# Fitting a helical minibinder to a SpoIIAA-like protein

A binding site that mixes oily side chains with charges and exposed backbone poses a chemical problem. Covering the oily parts is favorable, but each polar group that loses its water needs a new partner. The target here, a SpoIIAA-like protein from Sphingomonadaceae, presents such a surface to a 92-residue minibinder.

Target sequence: MLPPHFTIQTEPDRRLVHITMAGFFMPDDIAGFAQAAGRAILGMPCPPNEHVTLVDICAMNIQSQTSVDGFARLLNTPTIRSRKIAFVVDTSLCRMQIQRAASGRDAGFFKTVEEAEAWLFPDS

Starting binder: SKEDEELIELLKQFARFLQREIDAAENPEQVRTLRRLRNRLKKILNDYQRYVELKANGDSAADLFSYDEFFEAIATINYHLLEYDKAKAAAQ

Predicted starting complex, target first:
Amino acid sequence: MLPPHFTIQTEPDRRLVHITMAGFFMPDDIAGFAQAAGRAILGMPCPPNEHVTLVDICAMNIQSQTSVDGFARLLNTPTIRSRKIAFVVDTSLCRMQIQRAASGRDAGFFKTVEEAEAWLFPDS
Amino acid sequence: SKEDEELIELLKQFARFLQREIDAAENPEQVRTLRRLRNRLKKILNDYQRYVELKANGDSAADLFSYDEFFEAIATINYHLLEYDKAKAAAQ
Repeated sequence: MLPPHFTIQTEPDRRLVHITMAGFFMPDDIAGFAQAAGRAILGMPCPPNEHVTLVDICAMNIQSQTSVDGFARLLNTPTIRSRKIAFVVDTSLCRMQIQRAASGRDAGFFKTVEEAEAWLFPDS
Repeated sequence: SKEDEELIELLKQFARFLQREIDAAENPEQVRTLRRLRNRLKKILNDYQRYVELKANGDSAADLFSYDEFFEAIATINYHLLEYDKAKAAAQ
């Protein structure tokens, strides 16, 4: 089993937050992610909520329902919520878990980063 | 459906992974722990295959299946496997 980890990269010129996540997250791992995501998004030199987010979860294991709810609440926090969010997920199992948790949110689901970027940046 | 077939294959791959870990286990306690996880996973797989069969036959018993319980059962295996890996690493 992969140890839990994440990366957060920003591309301010494109107003993009690019997140990767892997493994199985415990509460302390989620708290660390929340702190890092908050720092990265609030540090963006753009007006609030005008950034877009790409989350690559191809390496995530199935999470507890509590953890999925926690990730959803974090990404919907008014100060960090993005204009669009694209999930990159390559297995039907992980996609089904995330889609069920993201019900009612305008989110895109794609098998590749390239497809997600095309959706996030249609005029590029 | 194609999606159902993909899920079944992913669960079978997970069961084969656990079996390889059992075969490589170093002591009886490791074997015992991994067999519990494999047995839980095999139950999840059997329940999902039954659900797919009931659904395909239009049997209303399919409505007893819960995706929330299904995902939580898999997550429980992932939790215990992570703890197993930590304990194994700490003993070395």

All structures and binding outcomes here are computed rather than measured.

The binder's helix 4 runs across the target from R100, past I62, to F24 and M1, while its helix 1 lies beside target T91, L93, R95 and M96. Each variant carries one binder mutation and is compared with the baseline, the best design so far.

## F71K

Can lysine replace the phenylalanine at binder position 71? F71K is predicted to be severely damaging. On helix 4, F71 nestles among target I62, M96, Q97 and R100. The variant cannot be placed reliably, but a flexible, charged chain is probably a poor match for the space the ring fills.

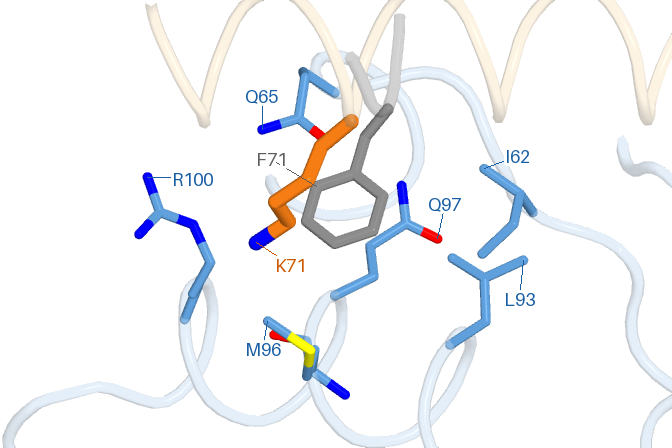
F71K laid onto the baseline pose, with the old side chain gray, the new one orange, and target residues including I62, M96 and R100 blue. In every panel, a dashed line is a polar contact in that particular model; the text counts only contacts that most of the models share.

## F71D

What about a negative charge there, near target R100? F71D ranks far lower than the baseline, and its placement is uncertain. Any attraction to the arginine apparently cannot repay the loss of the ring against target I62 and M96.

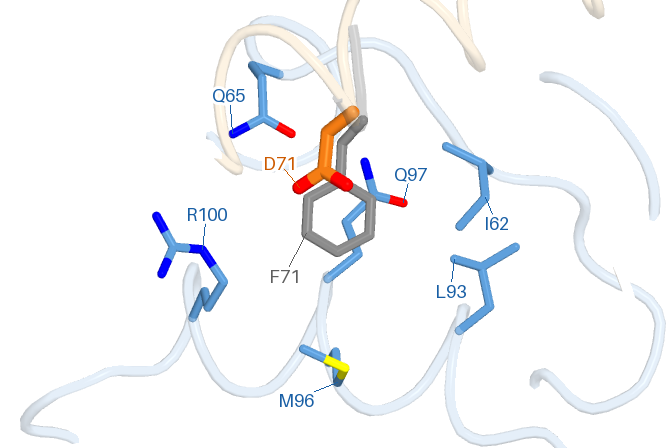
F71D overlaid on the baseline pose, among target I62, M96, Q97 and R100.

## E72D

Does it matter if the neighboring glutamate is shortened? E72D is predicted to be tolerated, with no clear gain, so the baseline stays. Binder E72 rests against target S64 and hydrogen-bonds to the backbone of Q65. Aspartate keeps that bond and leans on Q65 instead, which may explain the even result.

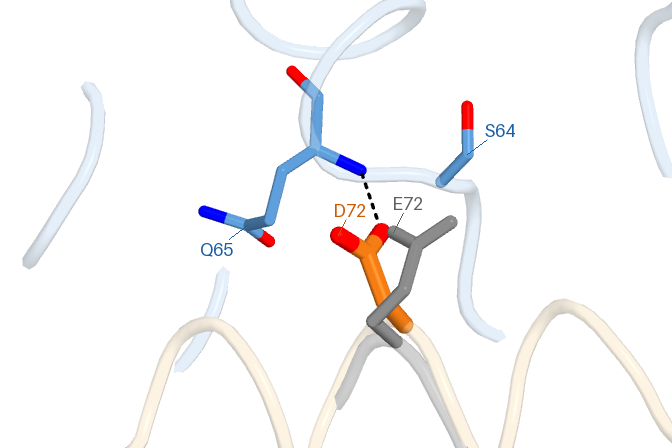
E72D beside target S64 and Q65.

## F71Y

Is there room for a hydroxyl on the ring at position 71? F71Y is predicted to diminish binding sharply. No dependable model of the complex emerges. Since tyrosine keeps the ring, the space by target I62 and Q97 seems sensitive to added size or polarity.

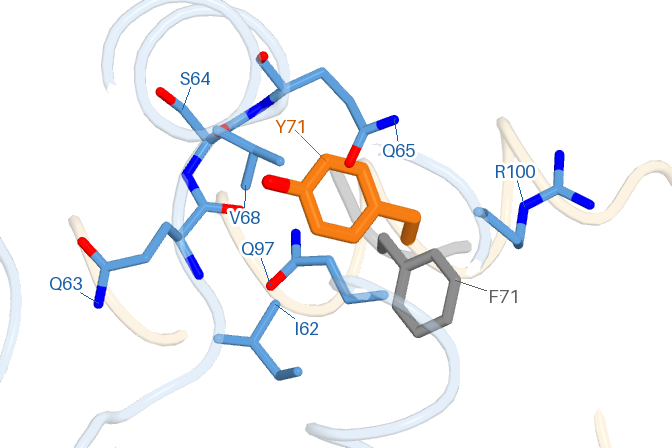
F71Y superimposed on the baseline pose, near target I62, Q65, Q97 and R100.

## E72Y

How does tyrosine fare one position along? E72Y is far inferior by the score, with no trustworthy bound arrangement. Glutamate and aspartate both accept a hydrogen bond from the target's Q65 backbone, and a bulky ring probably cannot reproduce that geometry.

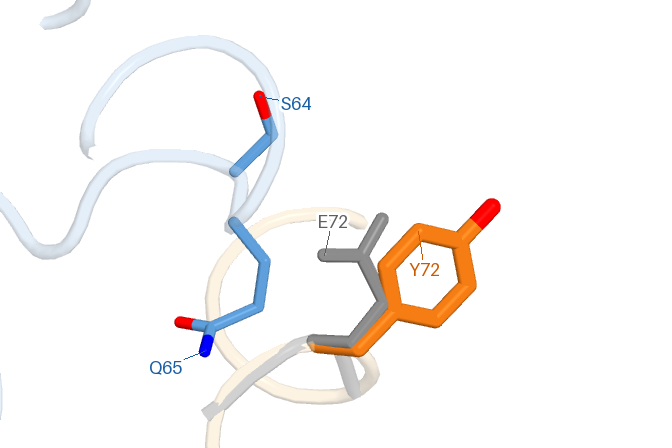
E72Y set onto the baseline pose, beside target S64 and Q65.

## A75I

What happens when an alanine on helix 4 gains nonpolar bulk? A75I is predicted to be very harmful. Binder A75 sits against target F24, Q63 and S64. The variant's contacts are unresolved, but a branched side chain plausibly holds the helix away from a surface that a methyl group already reaches.

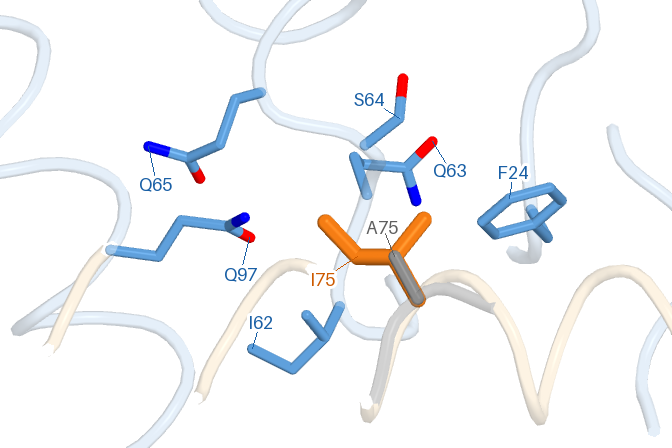
A75I laid onto the baseline pose, near target F24, Q63 and S64.

## E72F

Would position 72 take a ring without the hydroxyl? E72F ranks far lower, and the prediction settles on no convincing complex. Both aromatic replacements do poorly, which suggests that the target loop at S64 and Q65 prefers a slimmer, acidic partner.

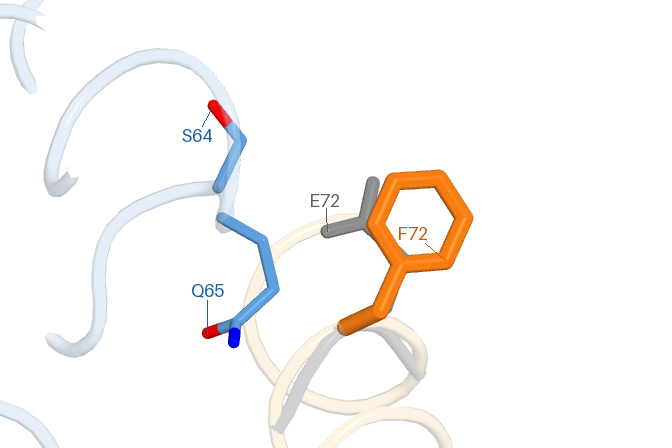
E72F overlaid on the baseline pose, next to target S64 and Q65.

## K43S

What follows from trading a lysine on helix 2 for serine? K43S is predicted to diminish binding. Neither residue has a lasting contact with the target, yet the interface shifts. Binder E3 loses its salt bridge to target R95, binder L7 leaves target M96, and binder F70 leaves target L93.

Meanwhile, binder E6 meets target S92 and hydrogen-bonds to its backbone, and binder K2 approaches the like charge of target K111. These shifts may account for the decline, though the contacts do not show why the mutation causes them.

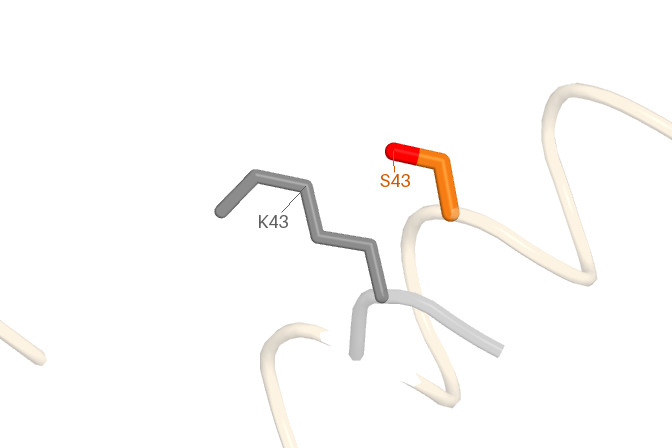
K43S, with no target residue near enough to draw.

## F71W

Could a larger aromatic side chain serve at position 71? F71W is predicted to be strongly damaging and leaves the binder's position in doubt. With lysine, aspartate and tyrosine also far behind, the target surface around I62 and M96 appears to select phenylalanine's shape as well as its nonpolar character.

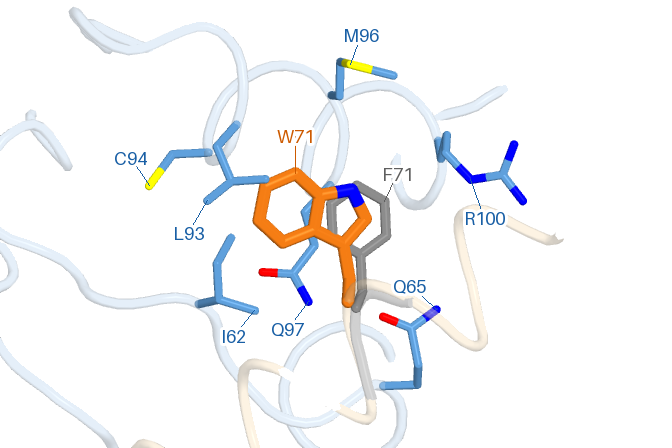
F71W superimposed on the baseline pose, among target I62, L93, M96 and R100.

## E3R

How does helix 1 respond to a charge reversal? E3R ranks far below the baseline. Binder E3 forms a salt bridge with target R95 and touches M96. There is no reliable structure to inspect, but repulsion between the new arginine and R95 is a reasonable inference.

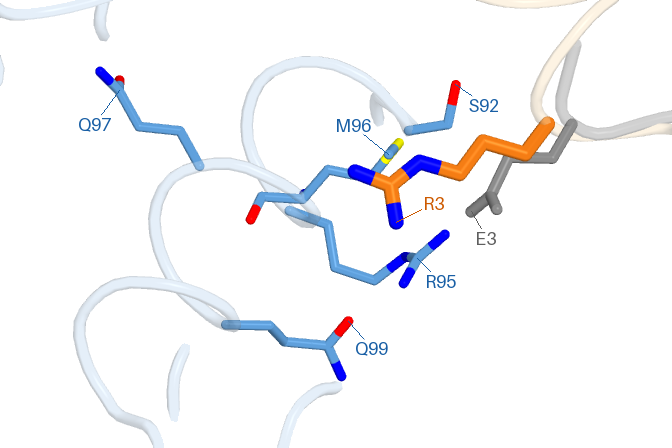
E3R set onto the baseline pose, near target R95, M96 and Q99.

## L7I

Does swapping leucine for its isomer make a difference? L7I is predicted to boost binding greatly, and this variant becomes the baseline. On helix 1, L7 touches target L93 and M96. Isoleucine keeps both contacts and also reaches target S92, which gains a hydrogen bond from binder E6. Branching closer to the backbone may seat the helix more snugly against the target while preserving its nonpolar cover.

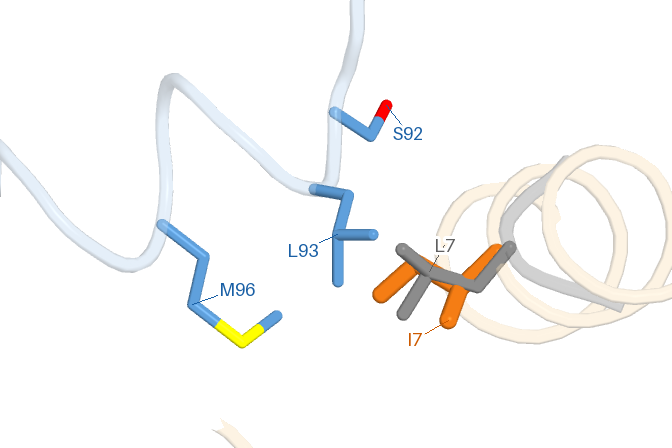
L7I against target S92, L93 and M96.

## L81F

With I7 in place, what does a ring at position 81 do? L81F is inferior by the score. Leucine and phenylalanine both lie against target M1 from helix 4, so the contacts leave the decline unexplained.

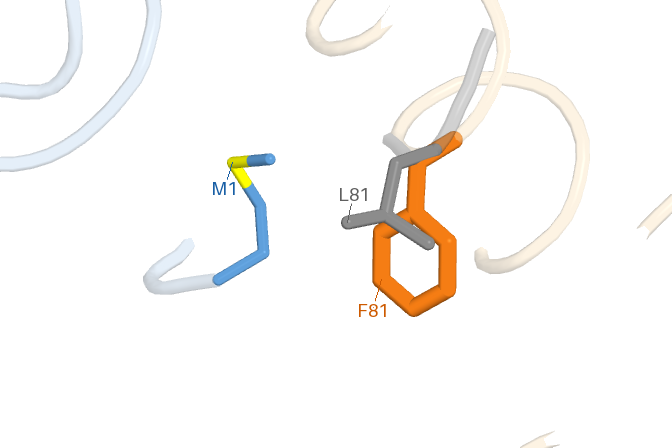
L81F beside target M1.

## D68P

Can proline stand in for an aspartate on helix 4? D68P is predicted to be harmful. Binder D68 hydrogen-bonds to target Q65 and forms a salt bridge with R100, whereas proline only grazes Q65. Binder D85 picks up a hydrogen bond to the target's M1 backbone, apparently too little compensation. Proline may also strain the helix.

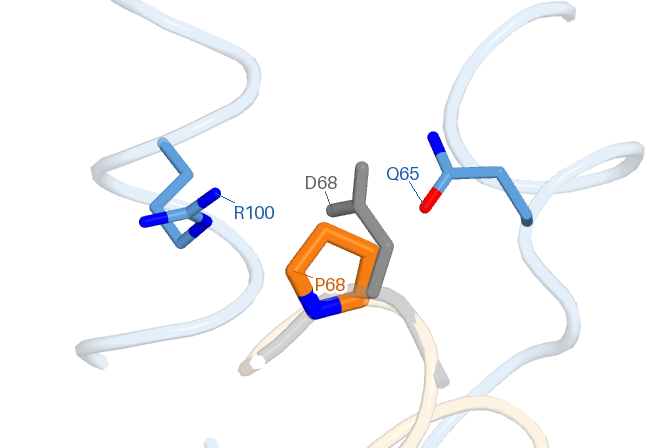
D68P near target Q65 and R100.

## N78V

Does a nonpolar side chain suit position 78? N78V ranks lower. Binder N78 touches target M1 and F24 and hydrogen-bonds to the backbone of I62. Valine keeps the first two contacts and adds target N61, but cannot make the bond. Binder E72 also slips off target S64. The extra packing probably counts for less than these losses.

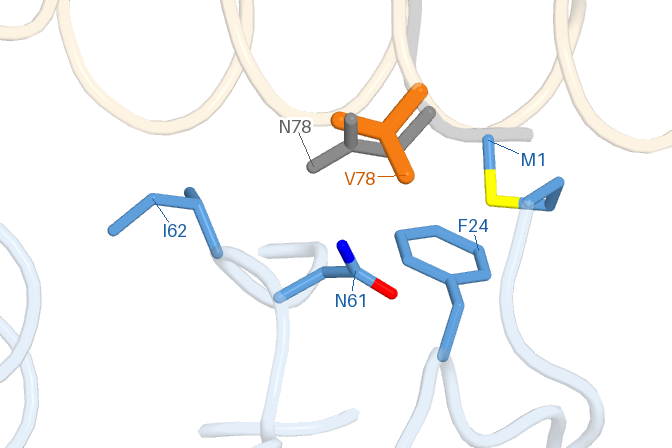
N78V among target M1, F24, N61 and I62.

## D85E

What does a longer acid at position 85 bring? D85E is predicted to be harmless but no real improvement, so it is not kept. In the current baseline, binder D85 only brushes target M1. Glutamate lies against that residue and hydrogen-bonds to its backbone, though a contact at a potentially mobile chain end may be worth little.

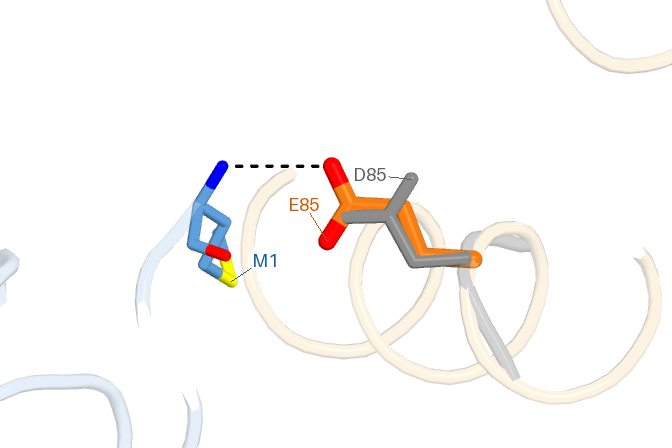
D85E next to target M1.

## L10E

Can a charged residue replace a leucine at the interface on helix 1? L10E is predicted to be advantageous and joins L7I in the baseline. Binder L10 touches target T91. Glutamate keeps that contact, adds target S92, and hydrogen-bonds to the backbones of S92 and L93. These residues begin a target helix, where backbone NH groups typically lack partners, so a carboxylate plausibly helps by capping them.

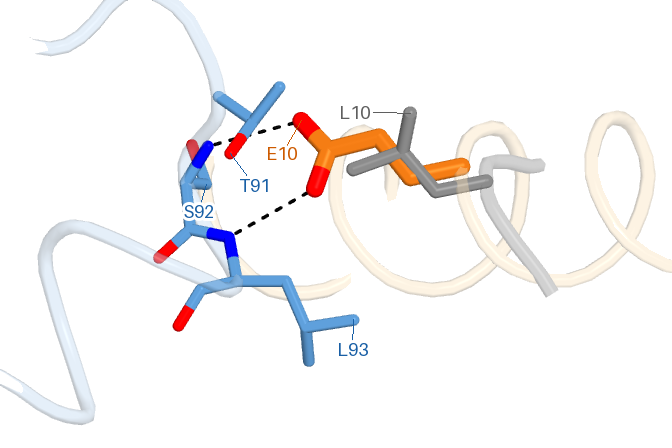
L10E beside target T91, S92 and L93.

## L41Q

What if a leucine on helix 2 becomes polar? L41Q ranks about level with the baseline and is not carried forward. Neither side chain consistently meets the target, which fits the lack of change.

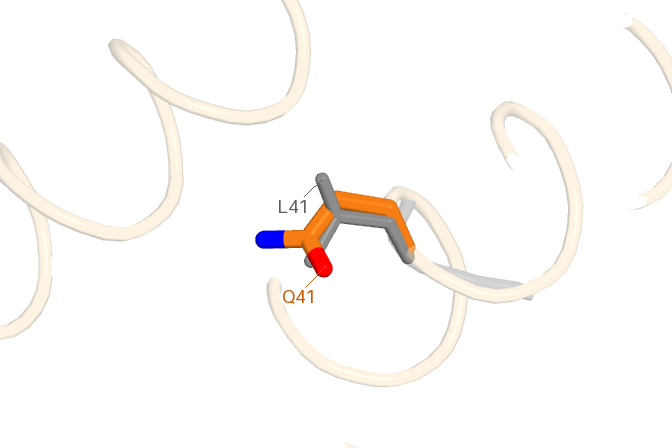
L41Q, with no target residue within drawing range.

## E3Q

Does position 3 need its negative charge? E3Q is predicted to be tolerated, ranking about the same, and the baseline retains E3. Glutamine stays against target M96 but gives up the salt bridge to R95. That bridge seems dispensable in this baseline, suggesting that the earlier E3R result owes more to arginine's positive charge or bulk than to the missing acid.

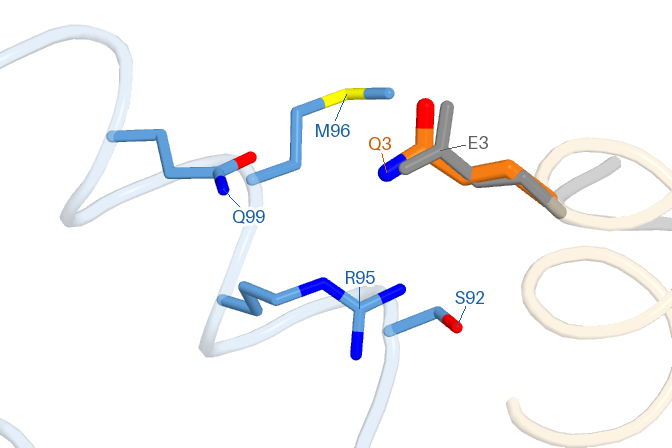
E3Q near target S92, R95, M96 and Q99.

## What this target wants from a binder

The best design overall carries L7I and L10E and ranks far higher than the start, with a confidently predicted interface.

Final binder: SKEDEEIIEELKQFARFLQREIDAAENPEQVRTLRRLRNRLKKILNDYQRYVELKANGDSAADLFSYDEFFEAIATINYHLLEYDKAKAAAQ

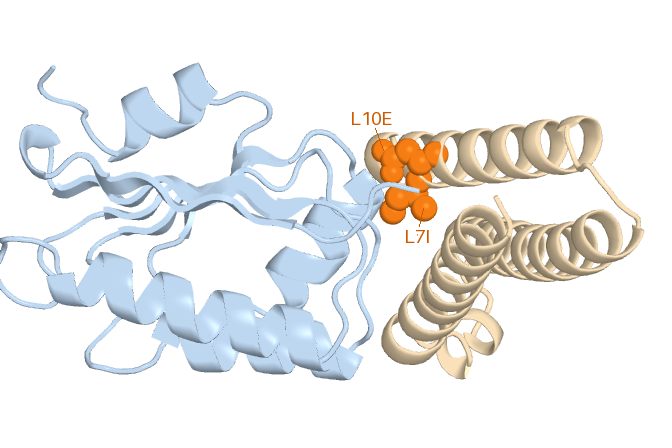
The final complex, with the target pale blue, the binder pale orange, and the L7I and L10E side chains as orange spheres.

On helix 4, the predictions favor phenylalanine at position 71, which in the final model meets target I62, L93, M96 and Q97. They also favor a small residue at 75, against target Q63 and S64, and leucine over phenylalanine at 81. Polar partners accompany this packing: binder D68 for target Q65 and R100, either acid at 72 for the target's Q65 backbone, and binder N78 for its I62 backbone. Binder Y67, F70, I74, Y79 and L82 add modelled packing, but no variant tests them.

On helix 1, the predictions favor isoleucine at 7 against target S92, L93 and M96, and glutamate at 10 to meet the backbone where that target helix begins. Binder position 3 accepts glutamate or glutamine, much as 85 on helix 4 accepts either acid.

The predictions argue most strongly against charged residues or larger rings at binder position 71, aromatics at 72, branched bulk at 75, and arginine at 3, facing target R95. They also disfavor giving up the polar contacts at 68 and 78, and replacing binder K43 with serine, even though it lies outside the interface.